The target is a winged helix DNA-binding domain-containing protein from Microbacteriaceae.

Target sequence: MTLAPQHPRHRLDDLLQNAVRFSIMAALDRATTLGFREVRDAVEITDSALSKQVSALEAAGYLSVGKSFAGKMPRTSLTMTTEGRSAWRSHLAALREIAGIPD

Starting antibody Fv, with heavy and light chains each numbered sequentially: VH: QVQLQESGAGLVKPSETLSLTCGVAGGSISGYTWSWIRQPPGKGLEWIGEIDHSGSTYYNPSLKSRVTISVDTSKSQFSLKLSSVTAADTAVYYCARSADGYDSDGLFQYWGQGTLVTVSS VL: DIQMTQSPSILSASVGDRVTITCRASQSIDGYLAWYQQKPGKAPTLVIYDASYLQSGVPSRFSGTESGTEFTLTISSLQPDDFATYYCQQYYSDVLTFGQGTKLEIK

Predicted complex (target, then binder):
Amino acid sequence: MTLAPQHPRHRLDDLLQNAVRFSIMAALDRATTLGFREVRDAVEITDSALSKQVSALEAAGYLSVGKSFAGKMPRTSLTMTTEGRSAWRSHLAALREIAGIPD
Amino acid sequence: QVQLQESGAGLVKPSETLSLTCGVAGGSISGYTWSWIRQPPGKGLEWIGEIDHSGSTYYNPSLKSRVTISVDTSKSQFSLKLSSVTAADTAVYYCARSADGYDSDGLFQYWGQGTLVTVSS
Amino acid sequence: DIQMTQSPSILSASVGDRVTITCRASQSIDGYLAWYQQKPGKAPTLVIYDASYLQSGVPSRFSGTESGTEFTLTISSLQPDDFATYYCQQYYSDVLTFGQGTKLEIK
């Protein structure tokens, strides 16, 4: 929390300043739901790295981990939450203001 | 860092129960899926079954009626019992842990060294 | 059950050769395919997972590909350490199955 008027950097989300987490959220913003492996391939990281980042984003409430089904086996899906989308949009707005880019 | 070691009798009489234990060192036994795989001499690999972190078991249908897999978290061990054995059950038996991460159940990242169990009178 | 059929059963090759081992699944397995290497008297070791991802510590001369239900393991320049038996294994279904193996021998 910050009181106005403060520099827009104070509205940046600490979790989303990490480039990998930013990239994960960007992929999920463009899609309703993606499989774990789809996100891994899109962001070009290892399974281990994605697992750690997913855990961090899930703990913050920015994404939810669910199951989709292909045949008999559940498969992991990742969905941006309403809270995550709000945080994403706020973070982008702060970045645009810092960079002087019109909305 | 995780090390697995099979132990148990190397000779079992026909119609008796094969019993093996896998000791787990260098990591937690809780929170993982643990499997048994076997390999008859000179032949390929056959999955026997597994036990997941919730205690649920999944067995190869060809063996299901004869297999019991269990875990003892206090001893950092999990075990295999295979009842009513015949000469066809002679094999090297491996214990294994699944890989970390999502959707990696059934991907065997860590293996024990294997133990030969011979079924013979 | 999903059957995994490997070919060839035995492959003879020389150091420096490019070799390819094939595994065919009896149905779609959505890339849930592993390759293992096993040397005599030793446990298998994981080489490739998710059809094409290299396990940590595995040399970059190993690669995997997927086309429909056909999967390949390729060694781009065969080294002495690579002579072993190779197994594919699907982990798409809750009943796990292996290919019958391919023995890679020195020519």

All structures and binding outcomes here are computed, not measured.

## Mutant 1

What follows from changing heavy aspartate 103 to glutamate, heavy aspartate 105 to proline and light serine 93 to glycine?

Predicted affinity falls below that of the starting design, which is kept. Neither can be placed reliably on the target, so contacts cannot explain the difference.

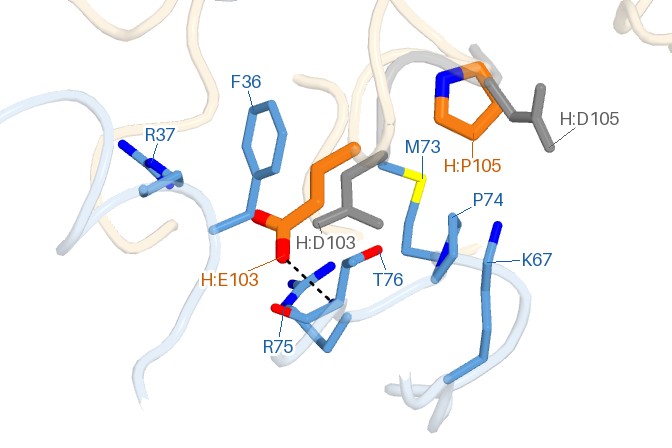
Heavy aspartate 103 to glutamate and aspartate 105 to proline near target Met73 and Arg75, with old side chains gray, new ones orange and target residues blue. In every panel, a dashed line is a polar contact in that particular model; the text goes by what most predictions agree on, which may be fewer bonds.

## Mutant 2

How does the start respond to heavy threonine 33 to leucine, heavy aspartate 105 to proline and light tyrosine 53 to lysine?

Computed binding goes down, again without a trustworthy structure. Both mutants so far carry heavy Pro105, which might restrict the CDR-H3 backbone unfavorably, but it is never tested alone.

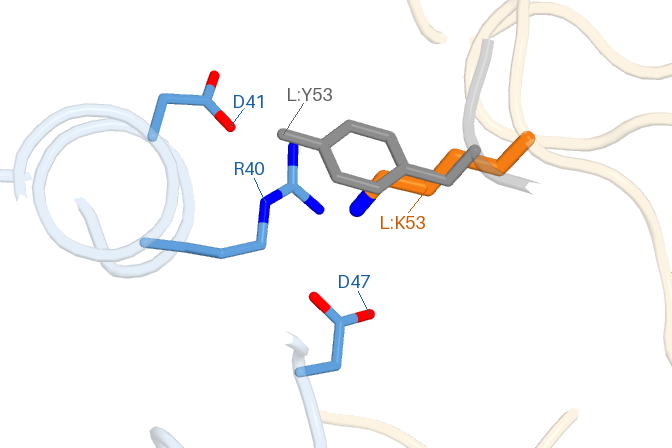
Light tyrosine 53 to lysine, with target Arg40, Asp41 and Asp47.

## Mutant 3

What about heavy aspartate 103 to glutamine, light tyrosine 92 to glutamine and light serine 93 to leucine?

Predicted affinity is about the same, and the start remains the best design so far. Where the antibody sits is still uncertain.

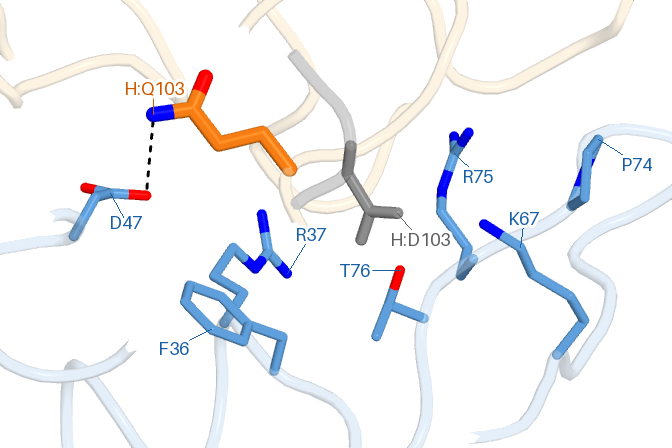
Heavy aspartate 103 to glutamine, with target Arg75 and Thr76.

## Mutant 4

What is the effect of heavy tyrosine 102 to arginine with light tyrosine 91 to phenylalanine?

Computed binding holds roughly steady, and the pair is not kept. Adding a positive charge to CDR-H3 and removing a hydroxyl from CDR-L3 yields no dependable interface.

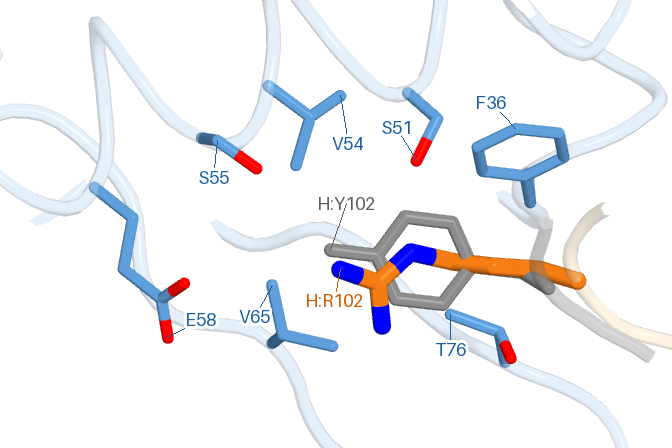
Heavy tyrosine 102 to arginine, with target Phe36, Val54 and Glu58.

## Mutant 5

How do heavy aspartate 103 to glutamate, heavy leucine 107 to isoleucine and light tyrosine 32 to isoleucine fare?

They are disfavored by the calculation, so the start stays. Heavy Glu103 is shared with mutant 1, but there are no reliable contacts to implicate it.

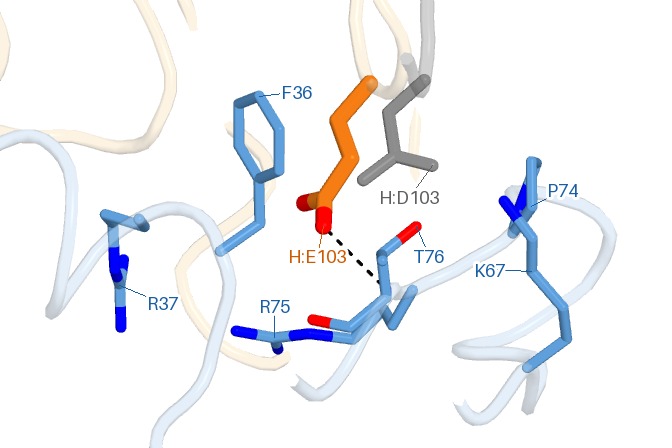
Heavy aspartate 103 to glutamate, with target Lys67, Arg75 and Thr76.

## Mutant 6

What comes of heavy glycine 101 to tryptophan and light tyrosine 32 to glutamate?

Predicted affinity rises sharply, making this the best design so far. A credible complex now appears. Heavy Trp101, in CDR-H3, lies against target Asp47 and Ser48, while light Glu32, in CDR-L1, forms salt bridges with target Arg37 and Arg75.

Tryptophan offers a broad surface where glycine has no side chain, and may also steady the loop. Glutamate complements the arginines' charge. Either replacement could account for the gain, and both are carried forward.

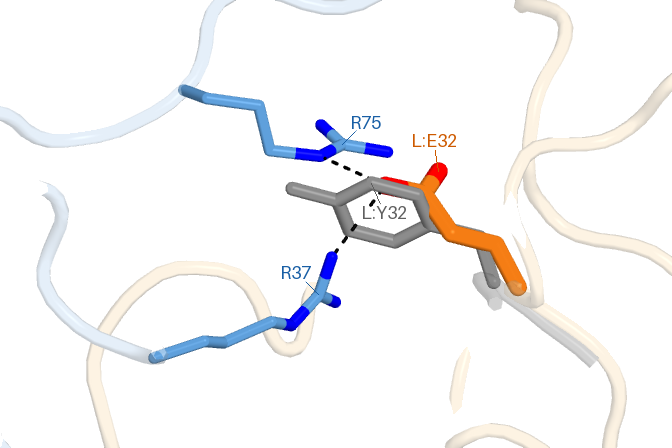
Light tyrosine 32 to glutamate, with target Arg37 and Arg75.

## Mutant 7

Where do heavy tyrosine 102 to serine, light tyrosine 49 to threonine and light aspartate 50 to serine lead?

Predicted affinity is far lower than for mutant 6, and the defined interface is lost. Heavy Tyr102 had rested on a largely hydrophobic patch of target Phe36, Ser51, Val54, Val65 and Thr76. Light Tyr49 had hydrogen-bonded to target Asp47, and light Asp50 had paired with target Arg37 and Arg40. Small, neutral side chains probably replace neither the rings' reach nor the charge.

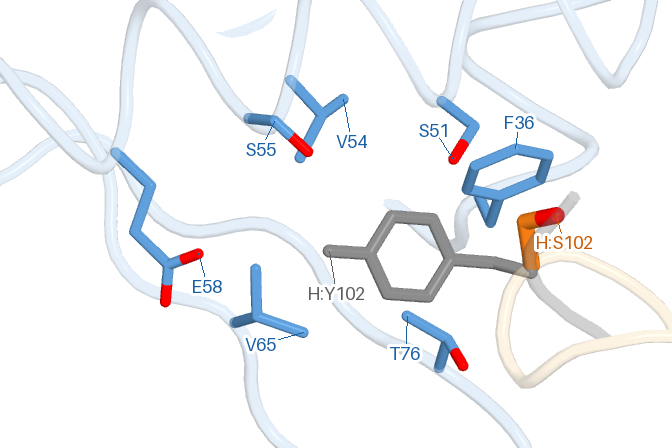
Heavy tyrosine 102 to serine, with target Phe36, Val54 and Val65.

## Mutant 8

What happens with heavy tryptophan 101 to asparagine, light aspartate 30 to valine and light tyrosine 53 to lysine?

This set is expected to reduce affinity greatly, and the antibody's placement becomes uncertain. Asparagine offers target Asp47 and Ser48 much less surface than heavy Trp101 does. Light Tyr53 had hydrogen-bonded to target Arg40 and Asp41, and lysine might be repelled by that arginine. Light Asp30 had no consistent contact to lose.

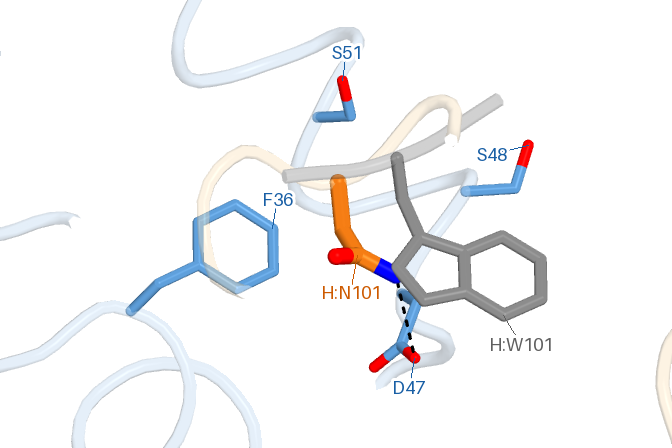
Heavy tryptophan 101 to asparagine, with target Phe36, Asp47 and Ser48.

## Mutant 9

How does the calculation treat light glutamate 32 to glutamine with light aspartate 50 to alanine?

Computed binding goes down steeply, leaving no reliable complex. Both replacements remove acids that had formed salt bridges, light Glu32 with target Arg37 and Arg75, and light Asp50 with target Arg37 and Arg40. This basic patch may need at least one acidic partner, though the pair cannot show which.

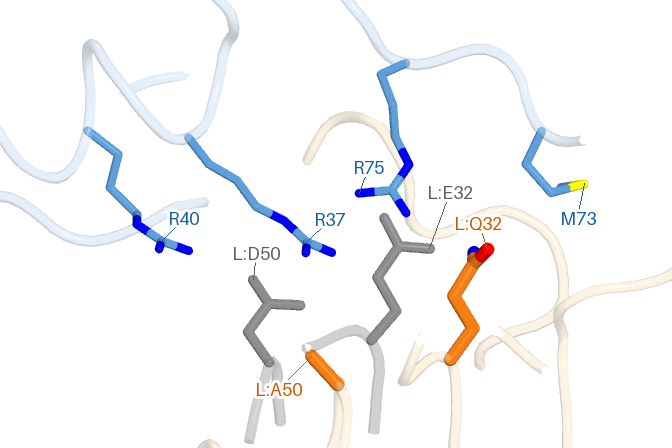
Light aspartate 50 to alanine and glutamate 32 to glutamine, with target Arg37, Arg40 and Arg75.

## Mutant 10

What do heavy aspartate 100 to asparagine, light glutamate 32 to proline and light aspartate 50 to asparagine do?

They are strongly disfavored by the calculation, and no clear binding mode survives. Heavy Asp100 had only grazed target Ser48 and Ser51, so the light replacements seem likelier causes. Asparagine keeps aspartate's size without the charge that suits the target arginines, and proline may also distort CDR-L1.

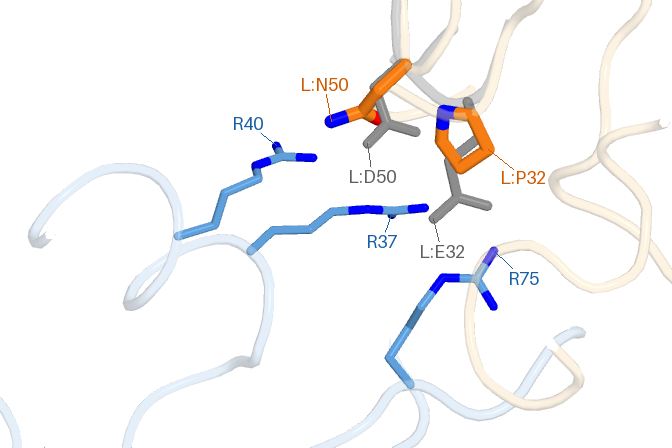
Light aspartate 50 to asparagine and glutamate 32 to proline, overlaid on the earlier design's pose, with target Arg37, Arg40 and Arg75.

## Mutant 11

What results from light aspartate 50 to lysine, light tyrosine 53 to serine and light tyrosine 92 to leucine?

Predicted affinity falls a long way, so mutant 6 remains the best design so far. With no dependable new structure, only the old contacts offer clues. Lysine would face target Arg37 and Arg40 with a like charge, serine is probably too short to reach target Asp41, and leucine removes the ring that lay against target Gly71.

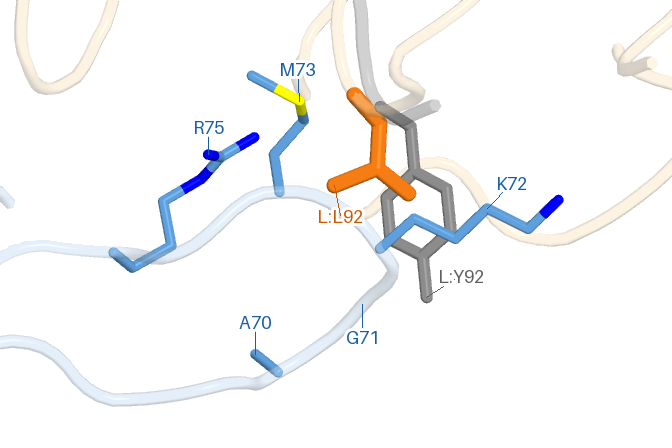
Light tyrosine 92 to leucine, overlaid on the earlier design's pose, with target Ala70, Gly71 and Arg75.

## Mutant 12

How do heavy aspartate 105 to glutamate, light glutamate 32 to tyrosine and light leucine 96 to phenylalanine compare?

Together they are expected to enhance affinity over mutant 6, and all are kept. The longer heavy Glu105 packs against target Met73, which aspartate only brushed. Light Tyr32, the original residue, trades the salt bridges for packing against target Arg37 and Arg75 and a hydrogen bond to the latter. Light residue 96 has no steady contact before or after. Nearby, the light Tyr92 backbone gains a hydrogen bond to target Arg75, and light Asp94 meets target Met73.

An acid at light 32 is thus dispensable here, perhaps because a ring also suits arginine's flat guanidinium group. That points indirectly to heavy Trp101 for the gain in mutant 6, and to the loss of light Asp50 for the drops in mutants 9 and 10.

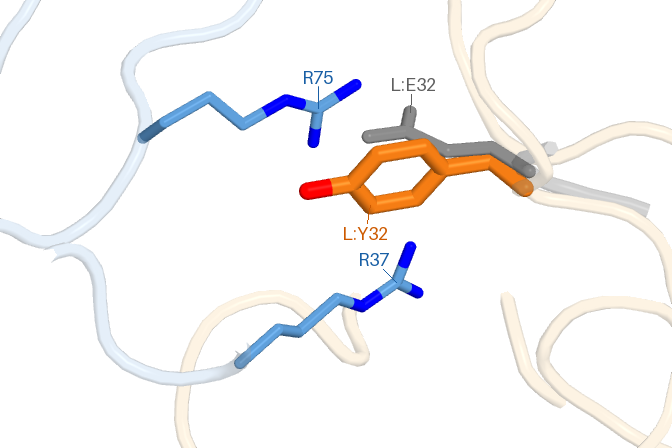
Light glutamate 32 to tyrosine, with target Arg37 and Arg75.

## Mutant 13

What follows from heavy tyrosine 58 to arginine, light tyrosine 91 to methionine and light serine 93 to tyrosine?

Predicted affinity is higher than for mutant 12, and this becomes the best design so far. Light Ser93 had skimmed target Met73, whereas tyrosine rests against target Gly71, whose lack of a side chain may let a ring approach closely. Light Phe96 now packs against target Met73. Heavy Arg58 and light Met91 make only glancing contacts. Better coverage of this target loop plausibly explains the gain, though no replacement is isolated.

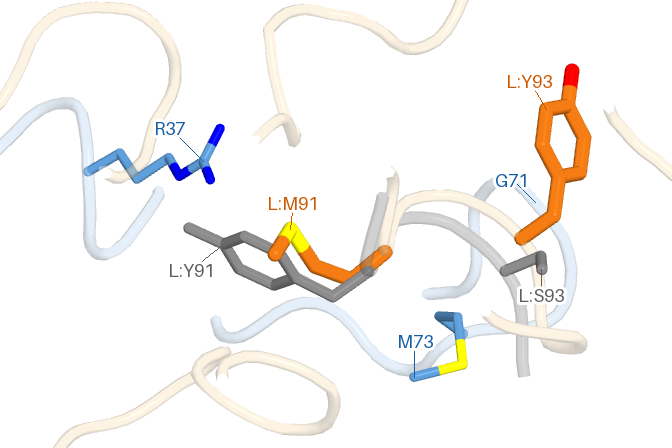
Light tyrosine 91 to methionine and serine 93 to tyrosine, with target Arg37, Gly71 and Met73.

## Mutant 14

What about heavy aspartate 100 to serine, heavy tyrosine 102 to phenylalanine and light tyrosine 49 to aspartate?

Computed binding goes far down from mutant 13, and the complex becomes ill defined. Light Asp49 would put an acid beside target Asp47, where tyrosine had packed and hydrogen-bonded, so repulsion is a reasonable suspect. Heavy Phe102 keeps a ring for the hydrophobic patch, and heavy Asp100 made little contact, but neither replacement can be cleared.

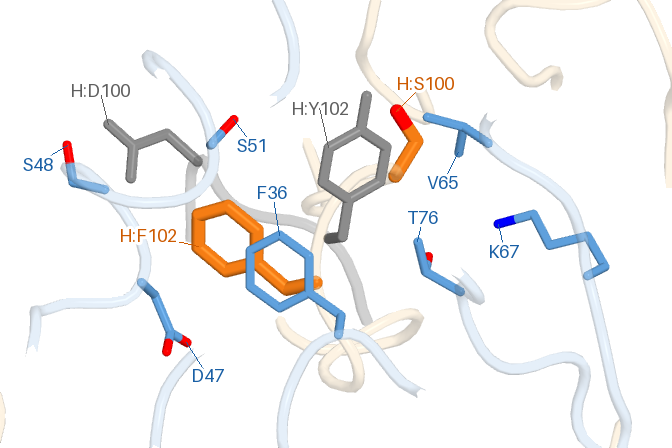
Heavy tyrosine 102 to phenylalanine and aspartate 100 to serine, with target Phe36, Ser48, Ser51 and Val65.

## Mutant 15

How do light aspartate 50 to arginine, light tyrosine 92 to histidine and light tyrosine 93 to histidine fare?

Predicted affinity is much lower. Light Arg50 gains a salt bridge with target Asp47, but gives up those with target Arg37 and Arg40 and sits near the latter's like charge. The histidines lose the tyrosines' packing against target Ala70 and Gly71. Heavy Trp101 also slips off target Phe36, and light Tyr32 off target Arg37. The new salt bridge apparently cannot offset these losses.

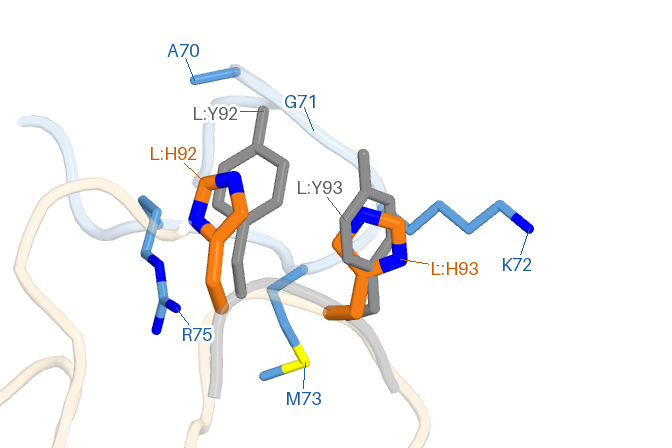
Light tyrosine 92 to histidine and tyrosine 93 to histidine, with target Ala70, Gly71 and Met73.

## Mutant 16

What is the effect of heavy tryptophan 101 to asparagine, heavy aspartate 103 to leucine and light tyrosine 93 to phenylalanine?

The calculation heavily disfavors this mutant and cannot place it reliably. Heavy Trp101 had covered target Phe36, Asp47 and Ser48. Heavy Asp103 had hydrogen-bonded to the backbone and side chain of target Thr76, which leucine's side chain cannot do. These losses probably matter more than the change at light 93, which keeps its ring.

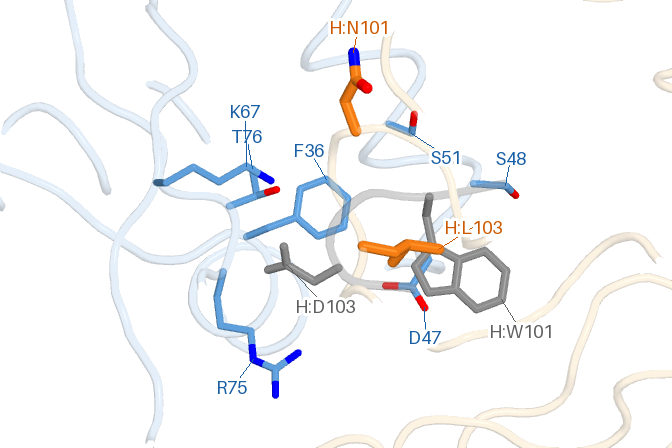
Heavy aspartate 103 to leucine and tryptophan 101 to asparagine, with target Phe36, Asp47 and Thr76.

## What the predictions favor

Mutant 13 is the best overall, with far higher predicted affinity than the start and a moderately confident modelled interface. It carries heavy Arg58, Trp101 and Glu105, and light Met91, Tyr93 and Phe96.

Final sequence: VH: QVQLQESGAGLVKPSETLSLTCGVAGGSISGYTWSWIRQPPGKGLEWIGEIDHSGSTRYNPSLKSRVTISVDTSKSQFSLKLSSVTAADTAVYYCARSADWYDSEGLFQYWGQGTLVTVSS VL: DIQMTQSPSILSASVGDRVTITCRASQSIDGYLAWYQQKPGKAPTLVIYDASYLQSGVPSRFSGTESGTEFTLTISSLQPDDFATYYCQQMYYDVFTFGQGTKLEIK

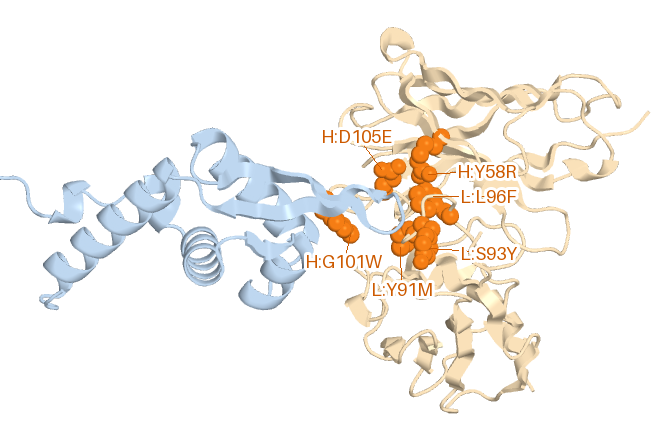
The final complex, with the target pale blue, the binder pale orange and side chains that differ from the start as orange spheres.

Because every mutant combines replacements, preferences at single positions are inferences. On the heavy chain, the predictions favor large aromatics at 101 and 102 around target Phe36, a hydrogen-bonding aspartate at 103 for target Thr76, and glutamate's reach at 105 toward target Met73.

On the light chain, they favor an acid at 50 for target Arg37 and Arg40, surrounded by tyrosines at 32, 49 and 53 that pack against or hydrogen-bond to the target's arginines and aspartates. Aromatics at light 92, 93 and 96, along with light Asp94, cover the target from Ala70 to Met73.

They argue against shrinking heavy 101 or 102, putting leucine at heavy 103 or proline at heavy 105, neutralizing or reversing the charge at light 50, and exchanging the tyrosines at light 49 and 53 for small or charged residues.